Side-chain swaps in a nanobody against ferredoxin

The target is ferredoxin from Rhodymeniophycidae: MPKYQVTLIMPNSTATIECPDRDYILDIAEDSGIDLPYSCRVGGCYKCIGRIKDGSVNQQDQTILENKHLADNWVLTCAAYPKSNCTIITHQEDEFLN

The starting nanobody, numbered sequentially, is: DVQLVESGGGLVQPGGSLRLSCAYSGSLSGSYHMDWYRQAPGKERELVAGIKYIKRRSADSTNYADSVKGRFTISRDSAKNTVYLQMNSLKPEDTAVYYCNAYVLVSLTWDDYWGQGTQVTVSS

Here is the predicted structure of the unmutated complex.
Amino acid sequence: MPKYQVTLIMPNSTATIECPDRDYILDIAEDSGIDLPYSCRVGGCYKCIGRIKDGSVNQQDQTILENKHLADNWVLTCAAYPKSNCTIITHQEDEFLN
Amino acid sequence: DVQLVESGGGLVQPGGSLRLSCAYSGSLSGSYHMDWYRQAPGKERELVAGIKYIKRRSADSTNYADSVKGRFTISRDSAKNTVYLQMNSLKPEDTAVYYCNAYVLVSLTWDDYWGQGTQVTVSS
């Protein structure tokens, strides 16, 4: 099963998880003991939003990001599979909404 | 340590059915994937069906190779520590050794376990 290293840059720490390419980043982070923000878990709200700093994801299951947001590297971690090793800045809801 | 034992293989006529079982020993706490792979003579091992359990969602999710969709069904019975592959409408091209695979997150590391395989032969 292909898996990728996903580095999570959080407000007070940085961690790396191994996430299979068919698992959502939020789910594996939580199972690895890392608490990330969420509400819906289905890609229908902005609570879990992050920003991709490096690498790529598949977030075909998300429903609320527009093409301009995808082009600007916004990611809903509750509905994103990693497609490469990647680095994601988490806790970005306030940044997204401002 | 997790050990996997497949059973239920055999000889069946085209159009018939078989149910494969994968019994596992050890603990599958947390999130895990249980997959069935198959390998025909002279071919590479290929994914047939998978079932995953994500603890935070408390739900199973399944996936299938295109060649078996609508004919095969994967399921689990956690009380019996067993994953099943129900195979219906079997065809000669389904002939292969079928392997059970478990992929388990332990702390920050994924552990990979394989069974010994069970032969399925579809022939008249």

All structures and binding outcomes here are computational estimates, and none has been measured.

1. Q: Binder K55, in CDR2, grazes target D31. Is K55R a tighter or looser binder than the starting design, our first baseline? A: Neither; predicted affinity matches. Arginine keeps the charge but finds no steady partner, and K55 stays.

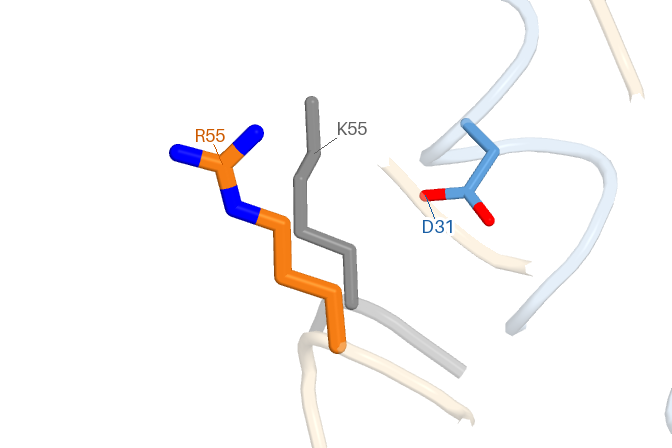
K55R near target D31, with the old side chain gray, the new one orange and target residues blue. The close-ups each come from a single predicted structure, whose polar contacts are dashed; the description keeps to bonds found in a majority of the models.

2. Q: Binder S107, in CDR3, brushes target S32. Would S107D mature affinity? A: No, predicted affinity stays flat. The aspartate makes no lasting contact, and binder L105 leaves target D31 at no evident cost. S107 stays.

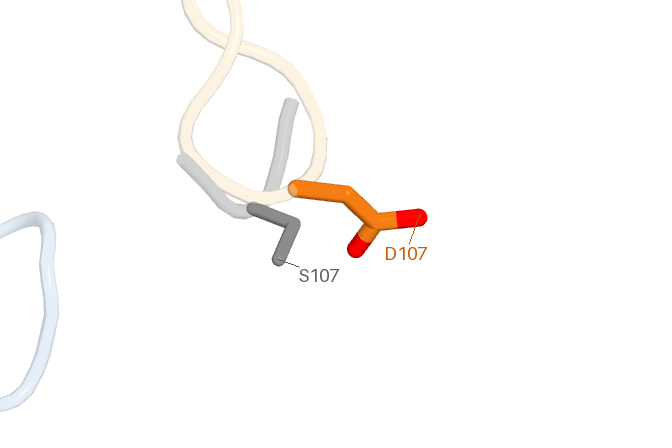
S107D, with no target residue near enough to draw.

3. Q: Binder R56, in CDR2, packs against target E30 and hydrogen-bonds to its backbone. Is R56D beneficial? A: No, it is predicted to be inconsequential. Aspartate only skims target R41, while binder S31 gains a backbone hydrogen bond to target D31. The arginine seems dispensable, but the baseline stands.

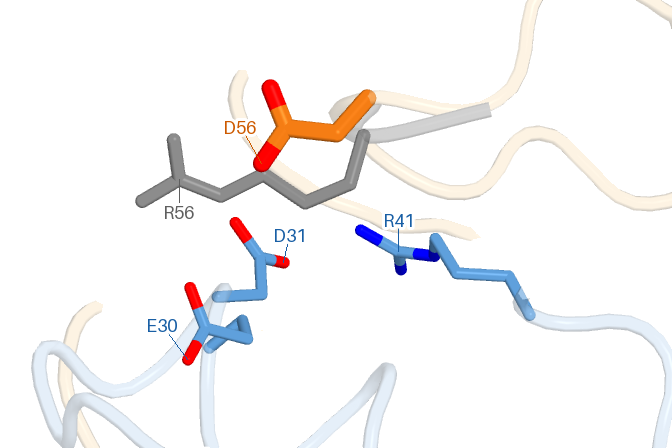
R56D with target E30, D31 and R41.

4. Q: Binder I54, in CDR2, rests against target D27. Does I54S strengthen binding? A: Yes, predicted binding strengthens, and this mutant becomes the baseline. Serine hardly reaches D27, but binder R56 now packs there and forms a salt bridge with target D31. The gain may come from this rearrangement, although R56 also approaches the like-charged target R41 and binder R57 and L105 lose packing.

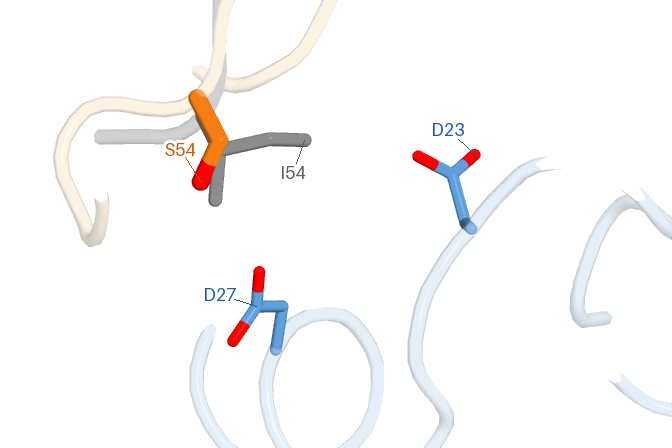
I54S with target D23 and D27.

5. Q: Binder L108, in CDR3, leans on target S32. Does L108V make the binder less sticky? A: No, it is modelled as equally sticky. The shorter valine still reaches S32, so leucine's extra length appears unnecessary. L108 stays for now.

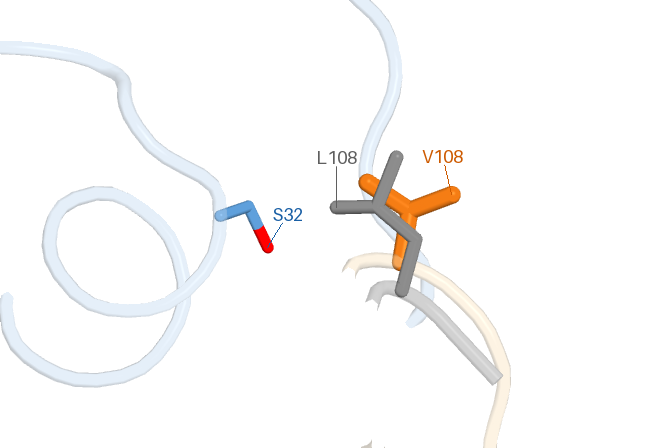
L108V with target S32.

6. Q: Binder H33, in CDR1, packs against target M1 and R22 and hydrogen-bonds to D23. Binder K55 grazes target D31, and binder Y103, in CDR3, touches target M1 and hydrogen-bonds to K3. Does H33M/K55N/Y103L gain or lose affinity? A: It loses a great deal of predicted affinity and is dropped. No reliable bound arrangement emerges. Methionine and leucine cannot replace the old hydrogen bonds, which may matter, but no single swap can be blamed.

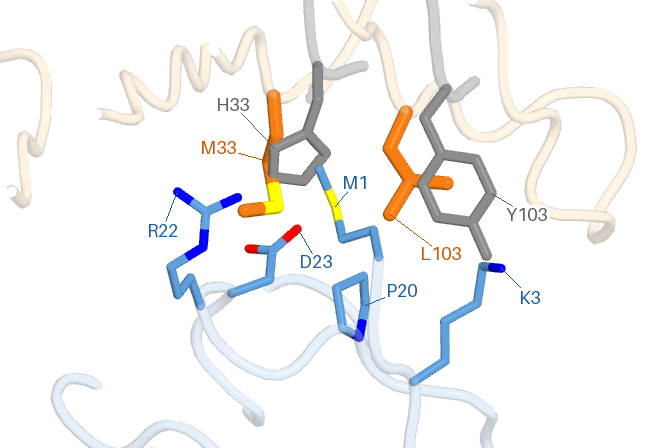
H33M and Y103L with target M1, K3, P20, R22 and D23.

7. Q: Binder S54 skims target D27, binder S107 has no steady partner, and binder L108 rests on target S32. Is S54L/S107Y/L108V tighter or looser? A: Tighter, by prediction, and all three swaps enter the baseline. L54 packs against target D27 and I28, and Y107's backbone hydrogen-bonds to target S32. V108 adds packing on target I17 and a backbone-to-backbone hydrogen bond with E18. Binder K55 and R56 also gain backbone bonds to target D31, though R56 loses its salt bridge there. A closer fit to the target's helix and strand plausibly helps. L108V alone was neutral, and the other two contributions cannot be separated.

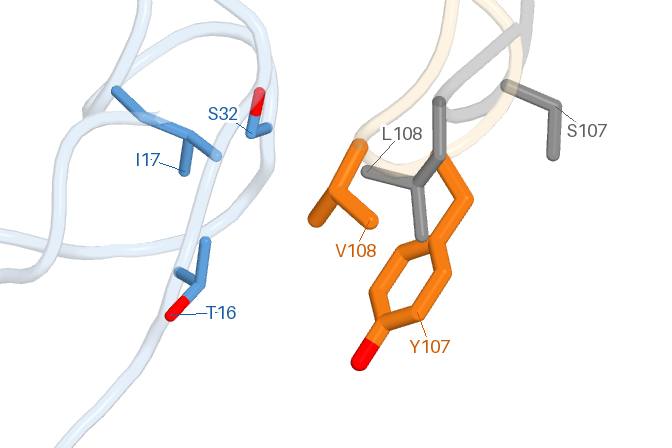
L108V and S107Y with target T16, I17 and S32.

8. Q: Binder V108 touches target I17 and S32 and pairs with E18's backbone. Would V108T mature affinity? A: No, computed affinity stays flat. Threonine has the same branched shape and keeps all these contacts, suggesting that shape and backbone matter more here than polarity. V108 stays.

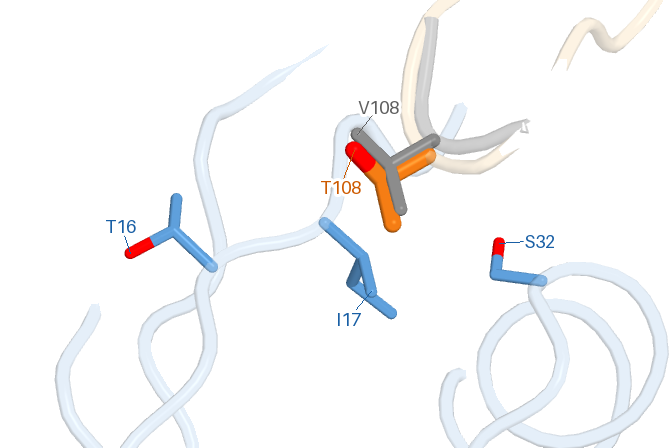
V108T with target T16, I17 and S32.

9. Q: Binder R56 now packs against and hydrogen-bonds to target E30 and D31, and forms a salt bridge with target D35. Is R56V beneficial? A: Yes, it is predicted to be beneficial, and it joins the baseline. Valine packs against target D27, E30 and D31 and keeps the backbone bond to D31. Binder R57 no longer sits near the like-charged target R41. Compact packing and less repulsion may offset the lost salt bridge.

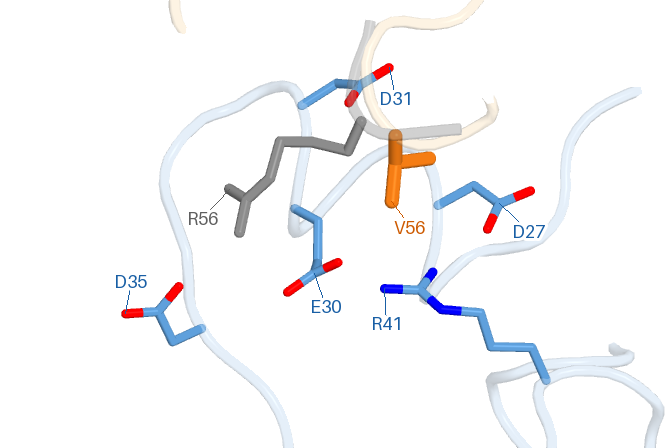
R56V with target D27, E30, D31, D35 and R41.

10. Q: Binder K55 and V56 bond through their backbones to target D31, and V56 packs on target D27, E30 and D31. Binder R57 packs on target D27 and forms a salt bridge with it. Does K55Y/V56H/R57K strengthen binding? A: No, predicted binding weakens, so the baseline holds. The backbone bonds and salt bridge survive, and H56 adds a hydrogen bond to D31. However, H56 misses D27, and binder Y103 stops packing on target K3. Poorer packing may be responsible, but no swap is isolated.

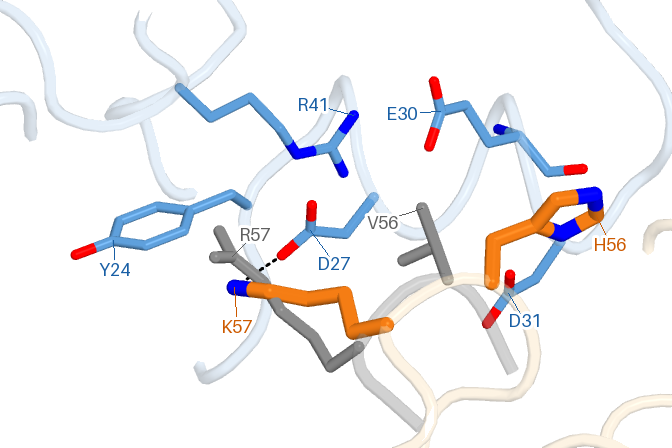
V56H and R57K with target Y24, D27, E30, D31 and R41.

11. Q: Binder S58, in CDR2, has no lasting target contact. Does S58G make the binder less sticky? A: No, it is expected to be equally sticky. Glycine finds no partner either, and its flexibility brings no apparent benefit. S58 stays.

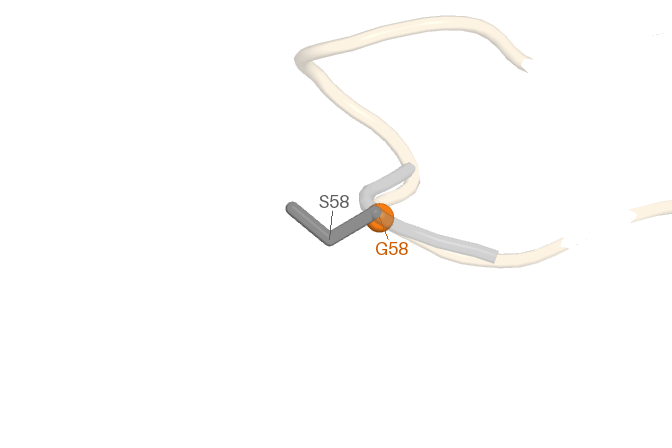
S58G, with no target residue near enough to draw.

12. Q: Binder L54 lies against target D27 and I28. Does L54D gain or lose affinity? A: Predicted affinity falls sharply, and L54 stays. Aspartate makes no steady contact, and binder S31, L47 and K55 lose contacts too. Since small, neutral serine was acceptable here, the likely problem is negative charge beside the acidic target D27.

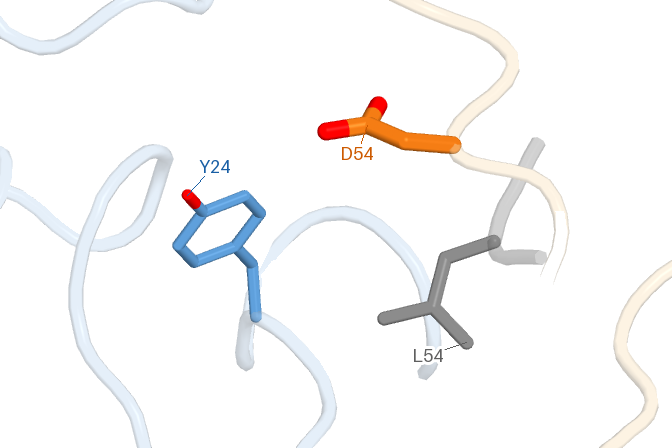
L54D with target Y24, the old binder overlaid on the new pose.

13. Q: Binder Y103 packs against target M1 and K3 and hydrogen-bonds to M1's backbone. Is Y103A tighter or looser? A: Tighter in the model, making this mutant the baseline. Alanine still touches M1, binder W110 now packs there too, and binder D112 forms a salt bridge with target K3. Removing the ring may give these neighbours room, outweighing the hydrogen bonds to M1 lost by binder Y103 and Y37.

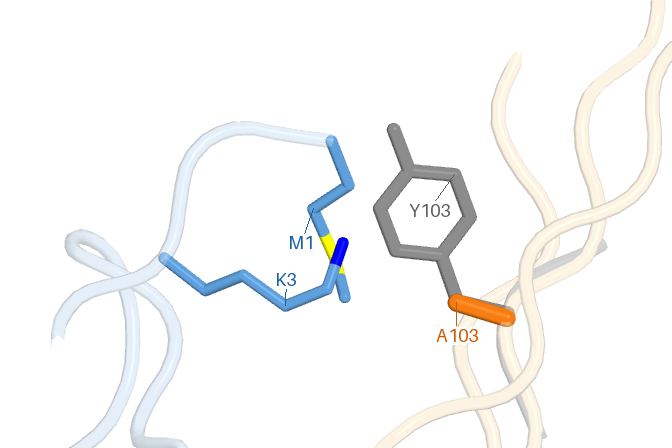
Y103A with target M1 and K3.

14. Q: Binder L105, in CDR3, packs against target D31. Would L105S mature affinity? A: No, it erodes predicted affinity, and L105 stays. Serine hydrogen-bonds to D31, but binder S31 and K55 lose their packing there, and K55 its backbone bond. Leucine's bulk probably supports this cluster better than one new polar contact does.

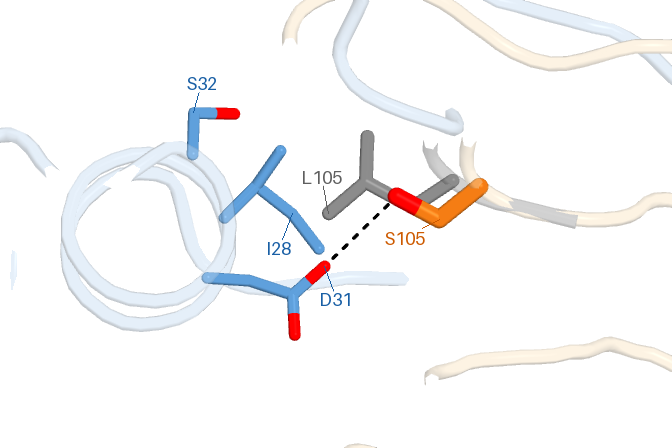
L105S with target I28, D31 and S32.

15. Q: Binder D35, in CDR1, forms a salt bridge with target R22. Is D35R beneficial? A: No, it is predicted to be severely detrimental and is discarded. Arginine finds no steady partner, and binder H33 and L47 lose contacts with R22. Turning attraction into repulsion probably disrupts this whole patch.

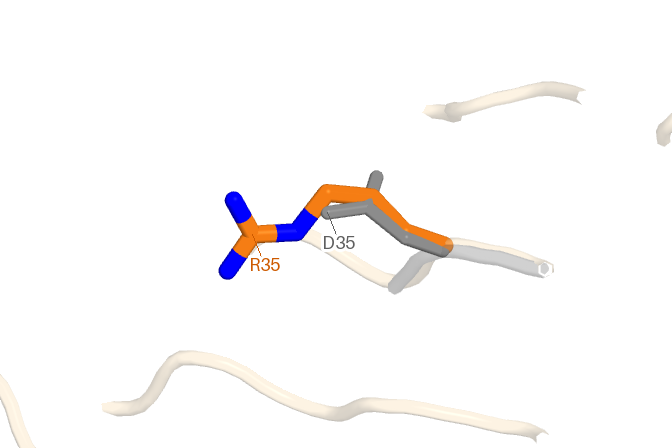
D35R, the old binder overlaid on the new pose, with no target residue near enough to draw.

16. Q: Binder S31, in CDR1, packs against and hydrogen-bonds to target D31. Does S31R strengthen binding? A: No, predicted binding becomes much weaker, and S31 stays. Arginine forms salt bridges with target D23, D27 and D31 and packs on I28. Yet binder L54 loses target I28, L47 loses target R22, and K55 loses its backbone bond to target D31. The long side chain may crowd out its neighbours despite its complementary charge.

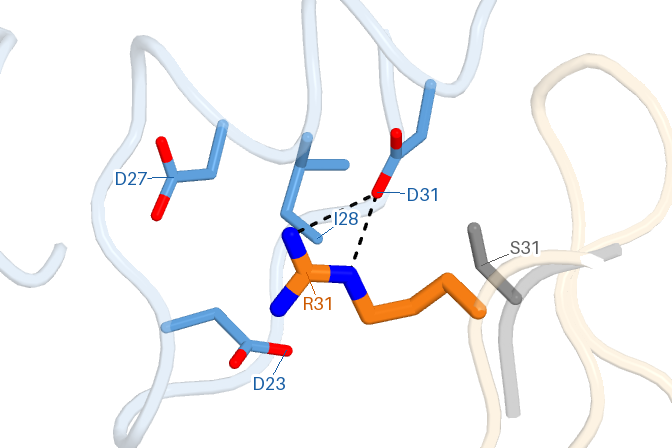
S31R with target D23, D27, I28 and D31.

17. Q: Binder V56 packs on target D27, E30 and D31, with backbone bonds to D31 and R41. Does V56R make the binder less sticky? A: No, it is predicted to be equally sticky, and V56 stays. Arginine regains its bond to target E30's backbone and its salt bridge with target D35, while binder R57 packs on target D27. Valine's earlier advantage thus seems to depend on context, and the contacts do not explain why.

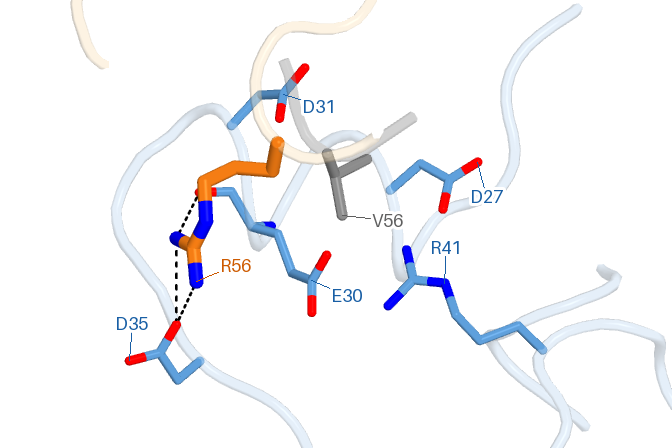
V56R with target D27, E30, D31, D35 and R41.

The best design is mutant 13, which carries I54L/R56V/Y103A/S107Y/L108V and is predicted to bind far better than the start, with a confidently modelled interface: DVQLVESGGGLVQPGGSLRLSCAYSGSLSGSYHMDWYRQAPGKERELVAGIKYLKVRSADSTNYADSVKGRFTISRDSAKNTVYLQMNSLKPEDTAVYYCNAAVLVYVTWDDYWGQGTQVTVSS

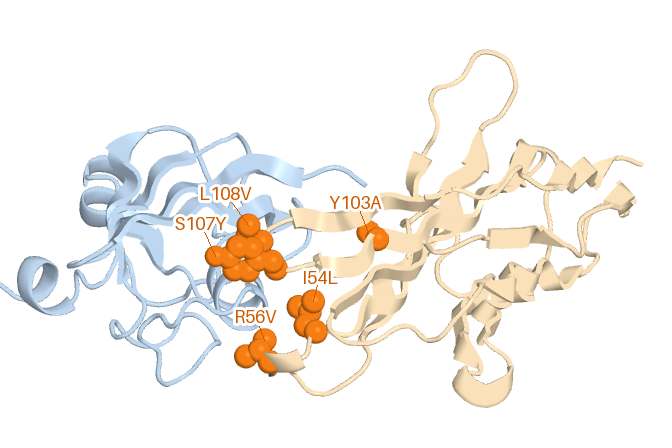
The final complex, with the target pale blue, the binder pale orange and changed side chains as orange spheres.

What does this target want? Around target R22 and D23, the predictions favor complementary polar residues: an acid at binder position 35, with H33 and K52 beside it. Against the acidic helix from target D27 to S32, they favor a small serine at binder 31, leucines at 54 and 105, and a basic R57 paired with target D27. Binder K55 and position 56 hold target D31 through their backbones, and either valine or arginine serves at 56.

Along the target's I17–E18 strand, the predictions favor backbone pairing by binder 108 and W110, with valine or threonine at 108 and the tryptophan packed against target P20 and I28. Alanine at binder 103 appears to let W110 and D112 reach target M1 and K3.

They disfavor an acid at binder 54, a positive charge at 35, a long arginine at 31 and a small polar residue at 105. New salt bridges and hydrogen bonds seem to offer little when they disturb the surrounding fit.